User: The target is the FAD assembly factor SdhE from Alphaproteobacteria.

Target sequence: MYIINNIGFFMKNEFQNKLIYRSWHRGTKELDLILGNFIENNISSMKEEEIKLYEELLASEDPEIYNWIVKLENSPNKSLDILIKKIRSYLQSNNIDVLN

Starting antibody Fv, numbered sequentially along each chain: VH: QVQLQESGPGLVKPSETLSLTCTVSGGSISSRGYDWGWIRQPPGKGLEWIGSIVNLEFTLYNPSLKSRVTISVDTSKNQFSLKMNSMTAADTAVYYCARAGGYREYGGYIYPIDPFDYWGQGTLVTVSS VL: QSALTQPPSVSGAPGQRVAISCTGSSANIRSGSYVHWYQQLPRTAPKLLIYGNDERPSGVPDRFSGSQSGTSASLVITGLQPEDEADYFCQSLDNRLDAQVFGTGTKVTVL

Folding the sequences together gives this model.
């Protein structure tokens, strides 16, 4: 795993590695697949504000996260909703189907 | 076959620092996808996770112990180590090192599930004046 | 510092079925969560018995099975044998604390 301190090739630090770990270790097949794939492939292009917002998303209950991303329910605020749309767009563009 | 062996002192005085080393053989500590952890068990009691080095990238600690625990790795010796400061009688326990790793394949996808699949024999550490 | 809750002991005669519960919270056990089980024979290190809720490592007899539902998991031993007398611990990840959490342990006694 390479760590690069710039926008093109981001070096992963301990904080970012922990976020990736938490994303793969939700403990449900669906969320591990959704969040693990998203963050691993997008964290290097995310700004600090987006990364903090992602950390806030991970603090939410798993059923709520699932409902926002998969069931298209509204999240509690606009900032999270923007991030959730980014996650949905990533899943769609990469043909990640968590329902089957 | 991977084997883990704890080494270090069996007796520690109160307020002093415990230092333990786990030597890995039959495999490389540098192999990707594994966690290397410490777990303890007070006599006649349950298991308590102390901390783990995750994929050699970062360390996670039990929040109740974090302020006095450091886990480190020496890849050249194929070893990882535990230091625990300010030992008390409550820290008397059998200390195990263990490897966590593994994955589950489901519907064409792979996810980490990380059971502790190999354990050392354990070493008793007694904290006594 | 939380622990998963297990009964302190269960018992059964040879050939009987025993079940061990493991109860946690949404942060450490929930629908689809991964729970692992360990067997600890007297004065030995724990040994992985069940992983990923219901998978058996090579060499573990099929009379051991696991399941998970809601905030609980269960280990079932059918056809109980004298060599099954041991302590059994469940384990999961608490994803709010980023901490591995073991259950309180259950002693299985074969009558």
């Amino acid at each position: 795993m390479y760590i690069i301190n710039n926008i093109g090739f981001f070096m992963k630090n301990e904080f970012q590695n922990k976020l990736i770990y938490r994303s793969w270790h939700r403990g449900t097949k669906e969320l591990d697949l959704i969040l693990g794939n998203f963050i691993e492939n997008n964290i290097s292009s995310m700004k600090e504000e987006e990364i903090k917002l992602y950390e806030e998303l991970l603090a939410s209950e798993d059923p709520e996260i699932y409902n926002w991303i998969v069931k298209l329910e509204n999240s509690p605020n606009k900032s999270l909703d923007i991030l959730i749309k980014k996650i949905r767009s990533y899943l769609q563009s990469n043909n990640i189907d968590v329902l089957n | 076959q991977v084997q883990l062996q704890e080494s270090g002192p069996g007796l520690v005085k109160p307020s002093e620092t415990l230092s333990l080393t786990c030597t890995v053989s039959g495999g490389s500590i540098s192999s990707r996808g594994y966690d290397w952890g410490w777990i303890r068990q007070p006599p006649g009691k349950g298991l308590e996770w102390i901390g783990s080095i995750v994929n050699l990238e970062f360390t996670l600690y039990n929040p109740s112990l974090k302020s006095r625990v450091t886990i480190s790795v020496d890849t050249s010796k194929n070893q990882f180590s535990l230091k625990m400061n300010s030992m008390t009688a409550a820290d008397t326990a059998v200390y195990y090192c263990a490897r966590a790793g593994g994955y589950r394949e489901y519907g064409g996808y792979i996810y980490p599930i990380d059971p502790f699949d190999y354990w050392g024999q354990g070493t008793l550490v007694t904290v006594s004046s | 510092q939380s622990a998963l809750t297990q009964p302190p002991s269960v018992s059964g005669a040879p050939g009987q079925r025993v079940a061990i519960s493991c109860t946690g919270s949404s942060a450490n056990i929930r629908s689809g969560s991964y729970v692992h089980w360990y067997q600890q024979l007297p004065r030995t290190a724990p040994k992985l018995l069940i992983y990923g809720n219901d998978e058996r490592p090579s060499g573990v007899p099929d009379r051991f099975s696991g399941s998970q539902s809601g905030t609980s998991a269960s280990l079932v031993i059918t056809g109980l044998q004298p060599e099954d007398e041991a302590d059994y611990f469940c384990q999961s990840l608490d994803n709010r604390l980023d901490a591995q959490v073991f259950g309180t342990g259950t002693k299985v006694t074969v009558l």

Expert: All structures here, and all judgments of whether binding rises, falls or holds, are computed rather than measured.

User: Does H:D114L raise, lower or preserve binding? H:Asp114 hydrogen-bonds to target His25.

Expert: It is predicted to lower it, and no reliable pose emerges. Leucine cannot form that hydrogen bond, a likely cause.

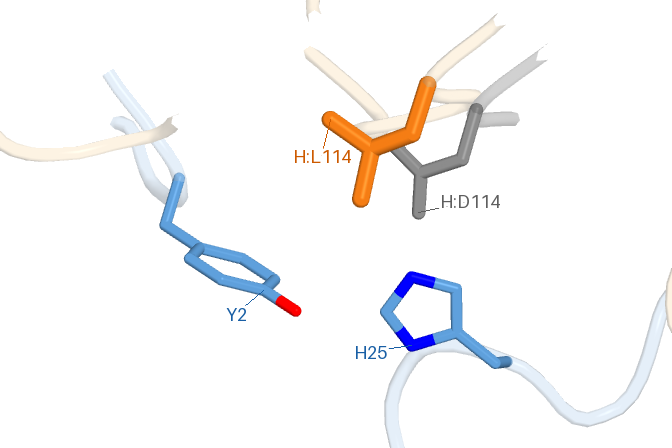
H:D114L near target Tyr2 and His25, with the old side chain gray, the new one orange and the target blue. Throughout, dashed lines are the polar contacts of just the one model drawn; a bond that most other predictions lack is treated as absent in the text.

User: Does H:F58Q/H:Y109S/L:R96S enhance binding? H:Phe58 rests against target Glu14, Asn17, Lys18 and Tyr21, H:Tyr109 against Leu33, and L:Arg96 pairs with Glu61.

Expert: No, predicted binding falls, and the pose is uncertain. Two aromatic rings and a salt bridge go together, so the blame cannot be divided.

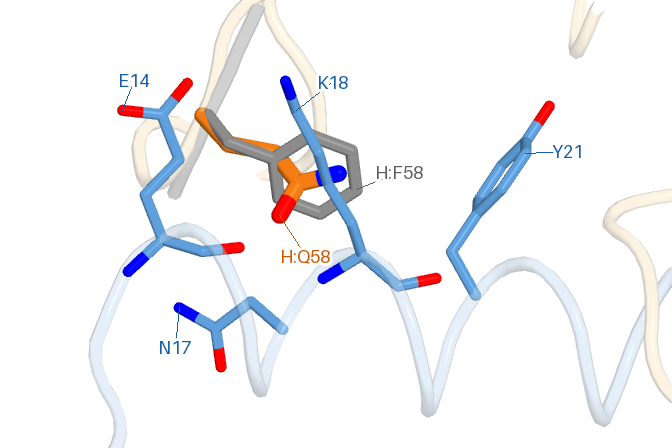
H:F58Q, laid onto the earlier pose, with target Glu14, Asn17, Lys18 and Tyr21.

User: Is H:Y106W/H:G107R/L:N95S stronger, weaker or unchanged? H:Tyr106 contacts target Lys29, H:Gly107 has no stable partner, and L:Asn95 bonds to the Arg26 backbone.

Expert: Much stronger in the prediction, so it becomes the running best. In CDR-H3, H:Trp106 spans target Lys29, Leu33 and Val98, while H:Arg107 grazes Leu99 and Asn100. L:Ser95 lies against Arg26 and hydrogen-bonds to Asp62. The larger ring probably buries more surface, though no mutation is tested alone.

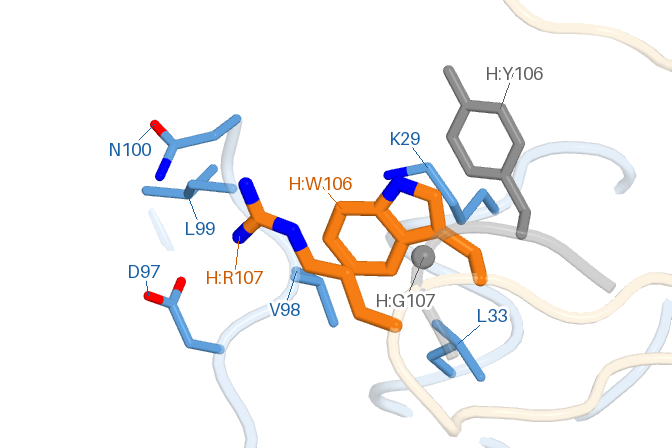
H:Y106W/H:G107R with target Lys29, Leu33 and Asp97 through Asn100.

User: What does H:F58L/H:Y109G do to binding? H:Phe58 keeps its original contacts, while H:Tyr109 now touches target Leu33 and Ile96 and bonds to the Asn95 and Asp97 backbone.

Expert: It lowers predicted binding. H:Leu58 misses target Glu14, and H:Gly109 only brushes Leu33. Losing the tyrosine's hold on the target's C-terminal tail may contribute.

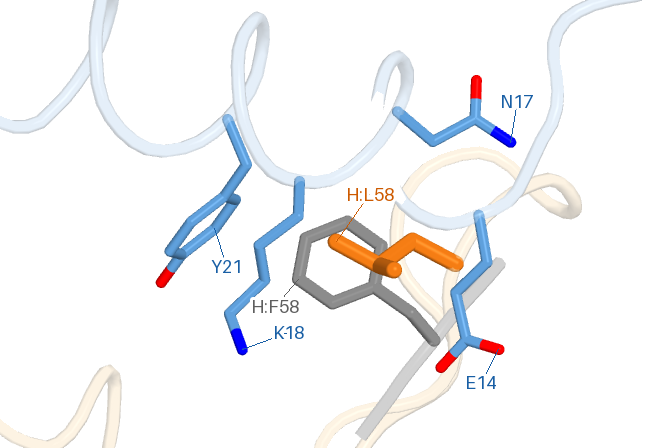
H:F58L with target Glu14, Asn17, Lys18 and Tyr21.

User: Does H:Y109R/H:I110Q enhance binding? It replaces that same tyrosine, plus an isoleucine that skims target Trp24 and Leu33.

Expert: Yes, predicted binding improves, making this the running best. H:Arg109 bonds to the target's Asn94 backbone and lies against Ile96, while H:Gln110 stays peripheral. H:Arg107 gains a salt bridge and a backbone bond with Asp97. Long, positive hydrogen-bond donors seem to suit this acidic stretch of tail.

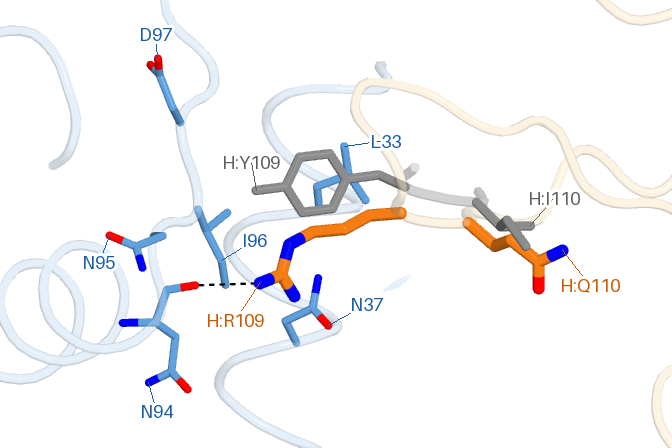
H:Y109R/H:I110Q with target Leu33, Asn37 and Asn94 through Asp97.

User: How would you sort H:V54M/L:S31T/L:Q100V? H:Val54 sits against target Tyr21, L:Ser31 grazes Thr28, and L:Gln100 grazes Tyr21.

Expert: As a much weaker predicted binder. H:Met54 still meets target Tyr21, L:Thr31 brushes Thr28 and Glu30, and L:Val100 has no steady partner. L:Tyr34 loses backbone bonds to Gly27 and Thr28, but the contacts do not clearly explain so large a drop.

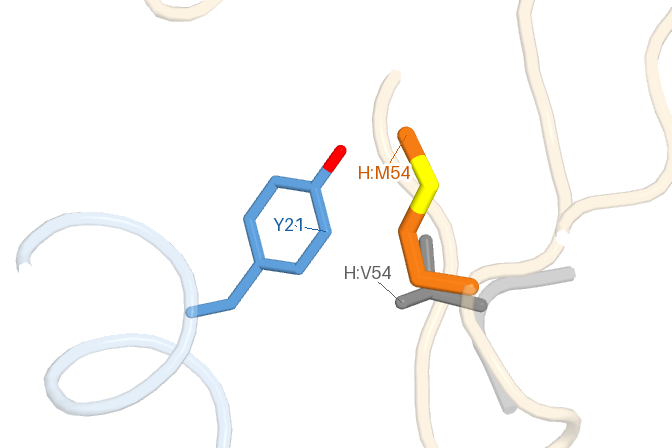
H:V54M with target Tyr21.

User: Does H:D114E, at the aspartate bonded to target His25, raise, lower or preserve binding?

Expert: It is predicted to preserve it, and the running best stands. Glutamate keeps the bond and also leans on His25. Given the leucine result, a hydrogen-bonding carboxylate seems to matter more than length.

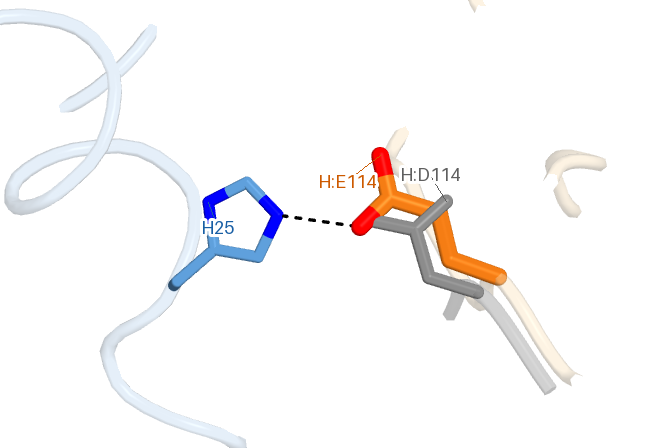
H:D114E with target His25.

User: Does H:R107Y enhance binding? H:Arg107 forms a salt bridge with target Asp97 and bonds to the Asp97 and Leu99 backbone.

Expert: No, predicted binding drops sharply. H:Tyr107 makes no lasting contact. This lone mutation suggests that the tail needs arginine's charge and multiple donors, which tyrosine cannot supply.

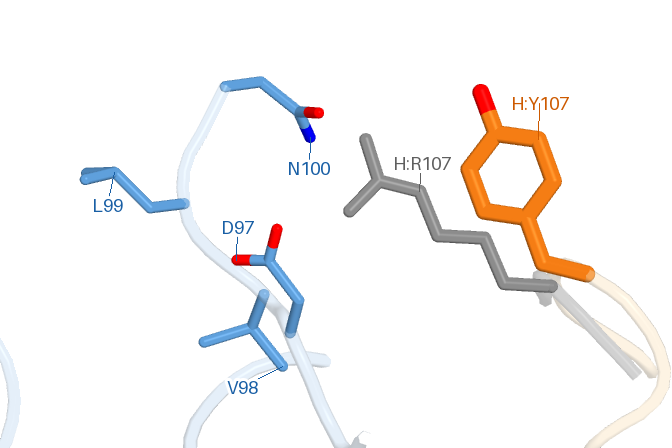
H:R107Y with target Asp97 through Asn100.

User: Is H:L60I stronger, weaker or unchanged? H:Leu60, in CDR-H2, rests on target Tyr21.

Expert: Stronger by prediction, and it becomes the running best. H:Ile60 also rests on Tyr21. Elsewhere, L:Gly32 gains a backbone bond to target Lys29, while H:Phe58 loses Glu14. Isoleucine's branching may fit the ring better, but the contacts leave the reason open.

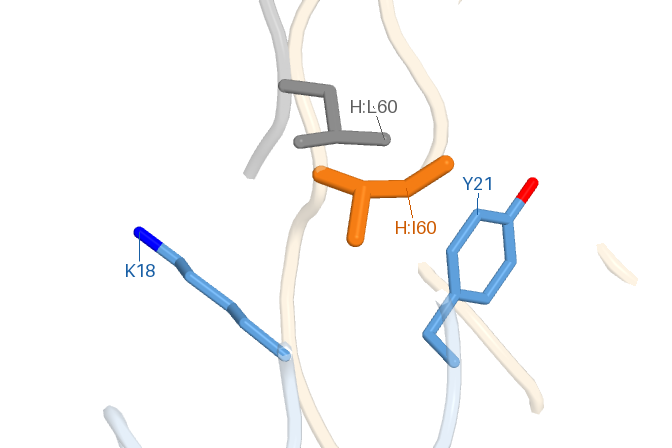
H:L60I with target Lys18 and Tyr21.

User: What does H:N55L/H:F58T do to binding? H:Asn55 has no steady partner, and H:Phe58 now touches target Asn17 and Tyr21.

Expert: It roughly preserves predicted binding and is not kept. H:Leu55 meets target Asn17, while H:Thr58 hydrogen-bonds to Asn17 and touches Lys18. These contacts may offset the lost ring.

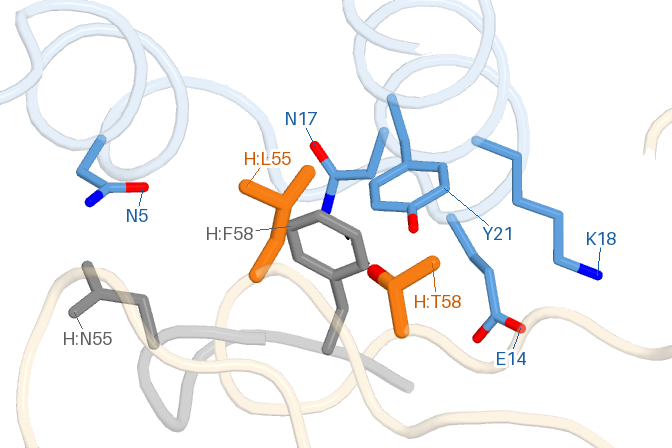
H:N55L/H:F58T with target Asn5, Glu14, Asn17, Lys18 and Tyr21.

User: Does H:Y111V/L:S33R enhance binding? H:Tyr111 nestles against target Trp24, Lys29 and Leu33, and L:Ser33 skims Gly27 and Thr28.

Expert: No, predicted binding falls steeply, with no dependable pose. Valine may be too short to fill the site, or arginine may crowd the target's loop.

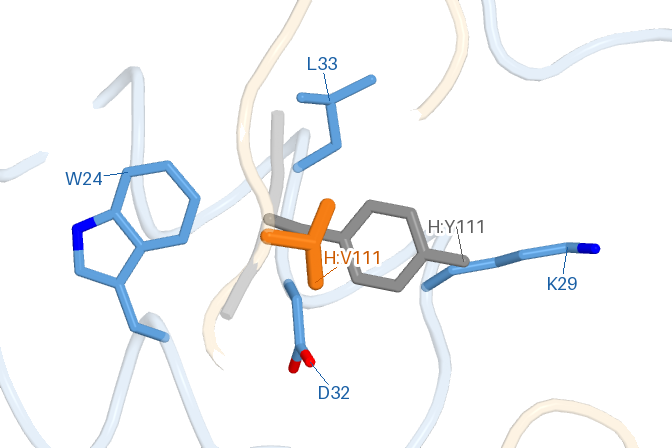
H:Y111V with target Trp24, Lys29, Asp32 and Leu33.

User: How would you sort H:Y111K/L:R96K/L:D98E? Besides that tyrosine, it changes L:Arg96 and L:Asp98, which form salt bridges with target Glu61 and Arg22, respectively.

Expert: As a far weaker predicted binder. H:Lys111 pairs with target Asp32 but loses Trp24 and Leu33. L:Lys96 loses Glu61, and L:Glu98 pairs with Arg22 and Arg26. L:Tyr34 also loses its bond to Asp32. The new charge pairs apparently cannot repay these losses.

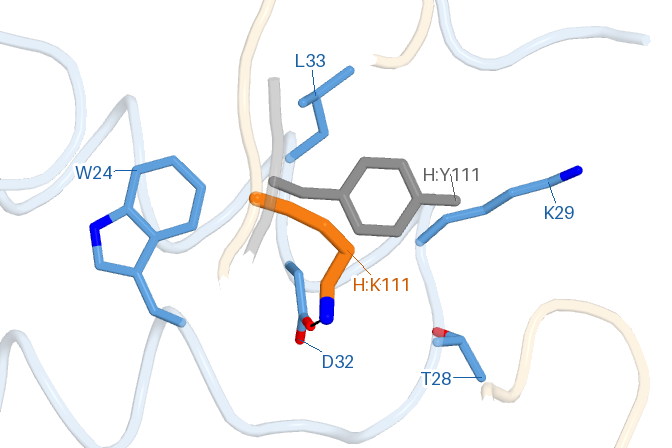
H:Y111K with target Trp24, Thr28, Lys29, Asp32 and Leu33.

User: Does H:Y111W/L:G32Q raise, lower or preserve binding? It replaces the tyrosine again, along with the glycine whose backbone bonds to target Lys29.

Expert: It lowers predicted binding greatly. H:Trp111 keeps the tyrosine's partners and adds target Asp32, but H:Trp106 loses Glu30 and Leu33. L:Gln32 lacks the backbone bond and only brushes Arg26 through Thr28. Extra bulk at either position could disturb the fit.

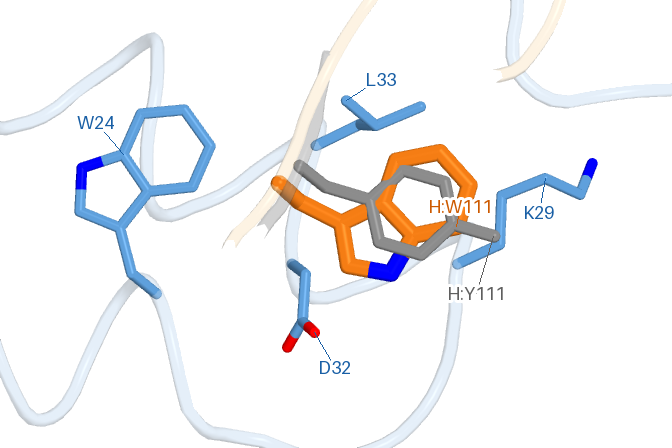
H:Y111W with target Trp24, Lys29, Asp32 and Leu33.

User: Does H:F58L/H:T59I/L:S95R enhance binding? H:Phe58 touches target Asn17 and Tyr21, H:Thr59 grazes Lys18, and L:Ser95 contacts Arg26 and bonds to Asp62.

Expert: No, predicted binding declines, and the pose shifts. H:Leu58 touches target Lys18 and Tyr21, while H:Ile59 has no steady contact. L:Arg95 pairs with Glu61 and Asp62 but sits close to Arg26, so repulsion may contribute.

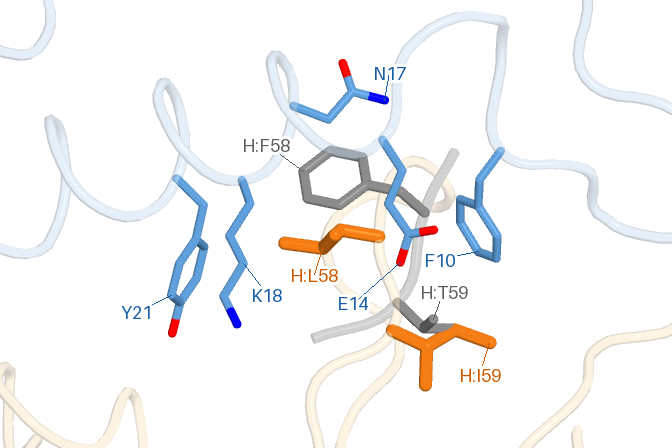
H:F58L/H:T59I with target Phe10, Glu14, Asn17, Lys18 and Tyr21.

User: Is H:D35P/H:L56I stronger, weaker or unchanged? H:Asp35 skims target Tyr21, and H:Leu56 has no stable contact.

Expert: Essentially unchanged in the prediction, so it is not kept. Neither new residue holds the target, which probably explains the tolerance.

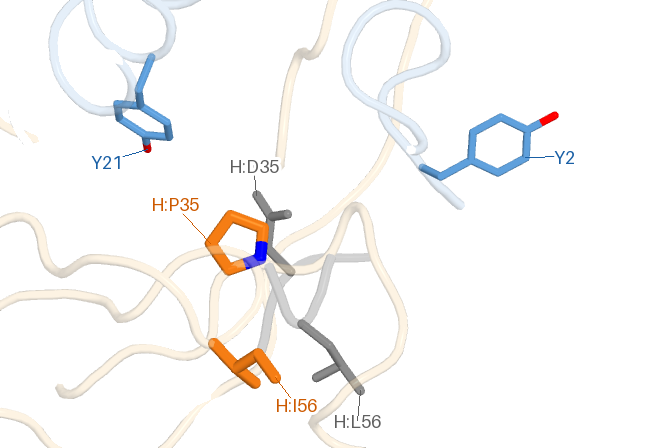
H:D35P/H:L56I with target Tyr2 and Tyr21.

User: Which design is best overall?

Expert: The one carrying H:L60I/H:Y106W/H:G107R/H:Y109R/H:I110Q/L:N95S. It is predicted to bind far better than the start, with a confidently modelled interface.

Its sequence: VH: QVQLQESGPGLVKPSETLSLTCTVSGGSISSRGYDWGWIRQPPGKGLEWIGSIVNLEFTIYNPSLKSRVTISVDTSKNQFSLKMNSMTAADTAVYYCARAGGYREWRGRQYPIDPFDYWGQGTLVTVSS VL: QSALTQPPSVSGAPGQRVAISCTGSSANIRSGSYVHWYQQLPRTAPKLLIYGNDERPSGVPDRFSGSQSGTSASLVITGLQPEDEADYFCQSLDSRLDAQVFGTGTKVTVL

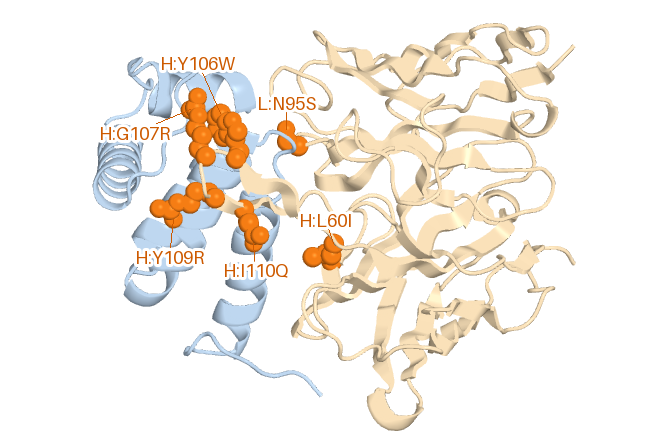
The final complex, target pale blue and binder pale orange, with side chains that differ from the start as orange spheres.

User: What does this target want from a binder?

Expert: The predictions favor aromatic rings, H:Trp106 and H:Tyr111, around target Lys29 and Leu33, and arginines at H:107 and H:109 to hold the tail. They favor compact hydrophobic residues, H:Val54 and H:Ile60, against target Tyr21, and a carboxylate at H:114 for His25. H:Phe58 can give way to threonine when H:Leu55 accompanies it.

On the light chain, the favored design has small L:Gly32 and L:Ser95, L:Tyr34 bonded to target Asp32, and the salt bridges from L:Arg96 to Glu61 and L:Asp98 to Arg22.

The predictions argue against leucine at H:114 and tyrosine at H:107. They also discourage replacing H:Tyr111 or enlarging L:31 through L:33, although those mutations appear only in combinations.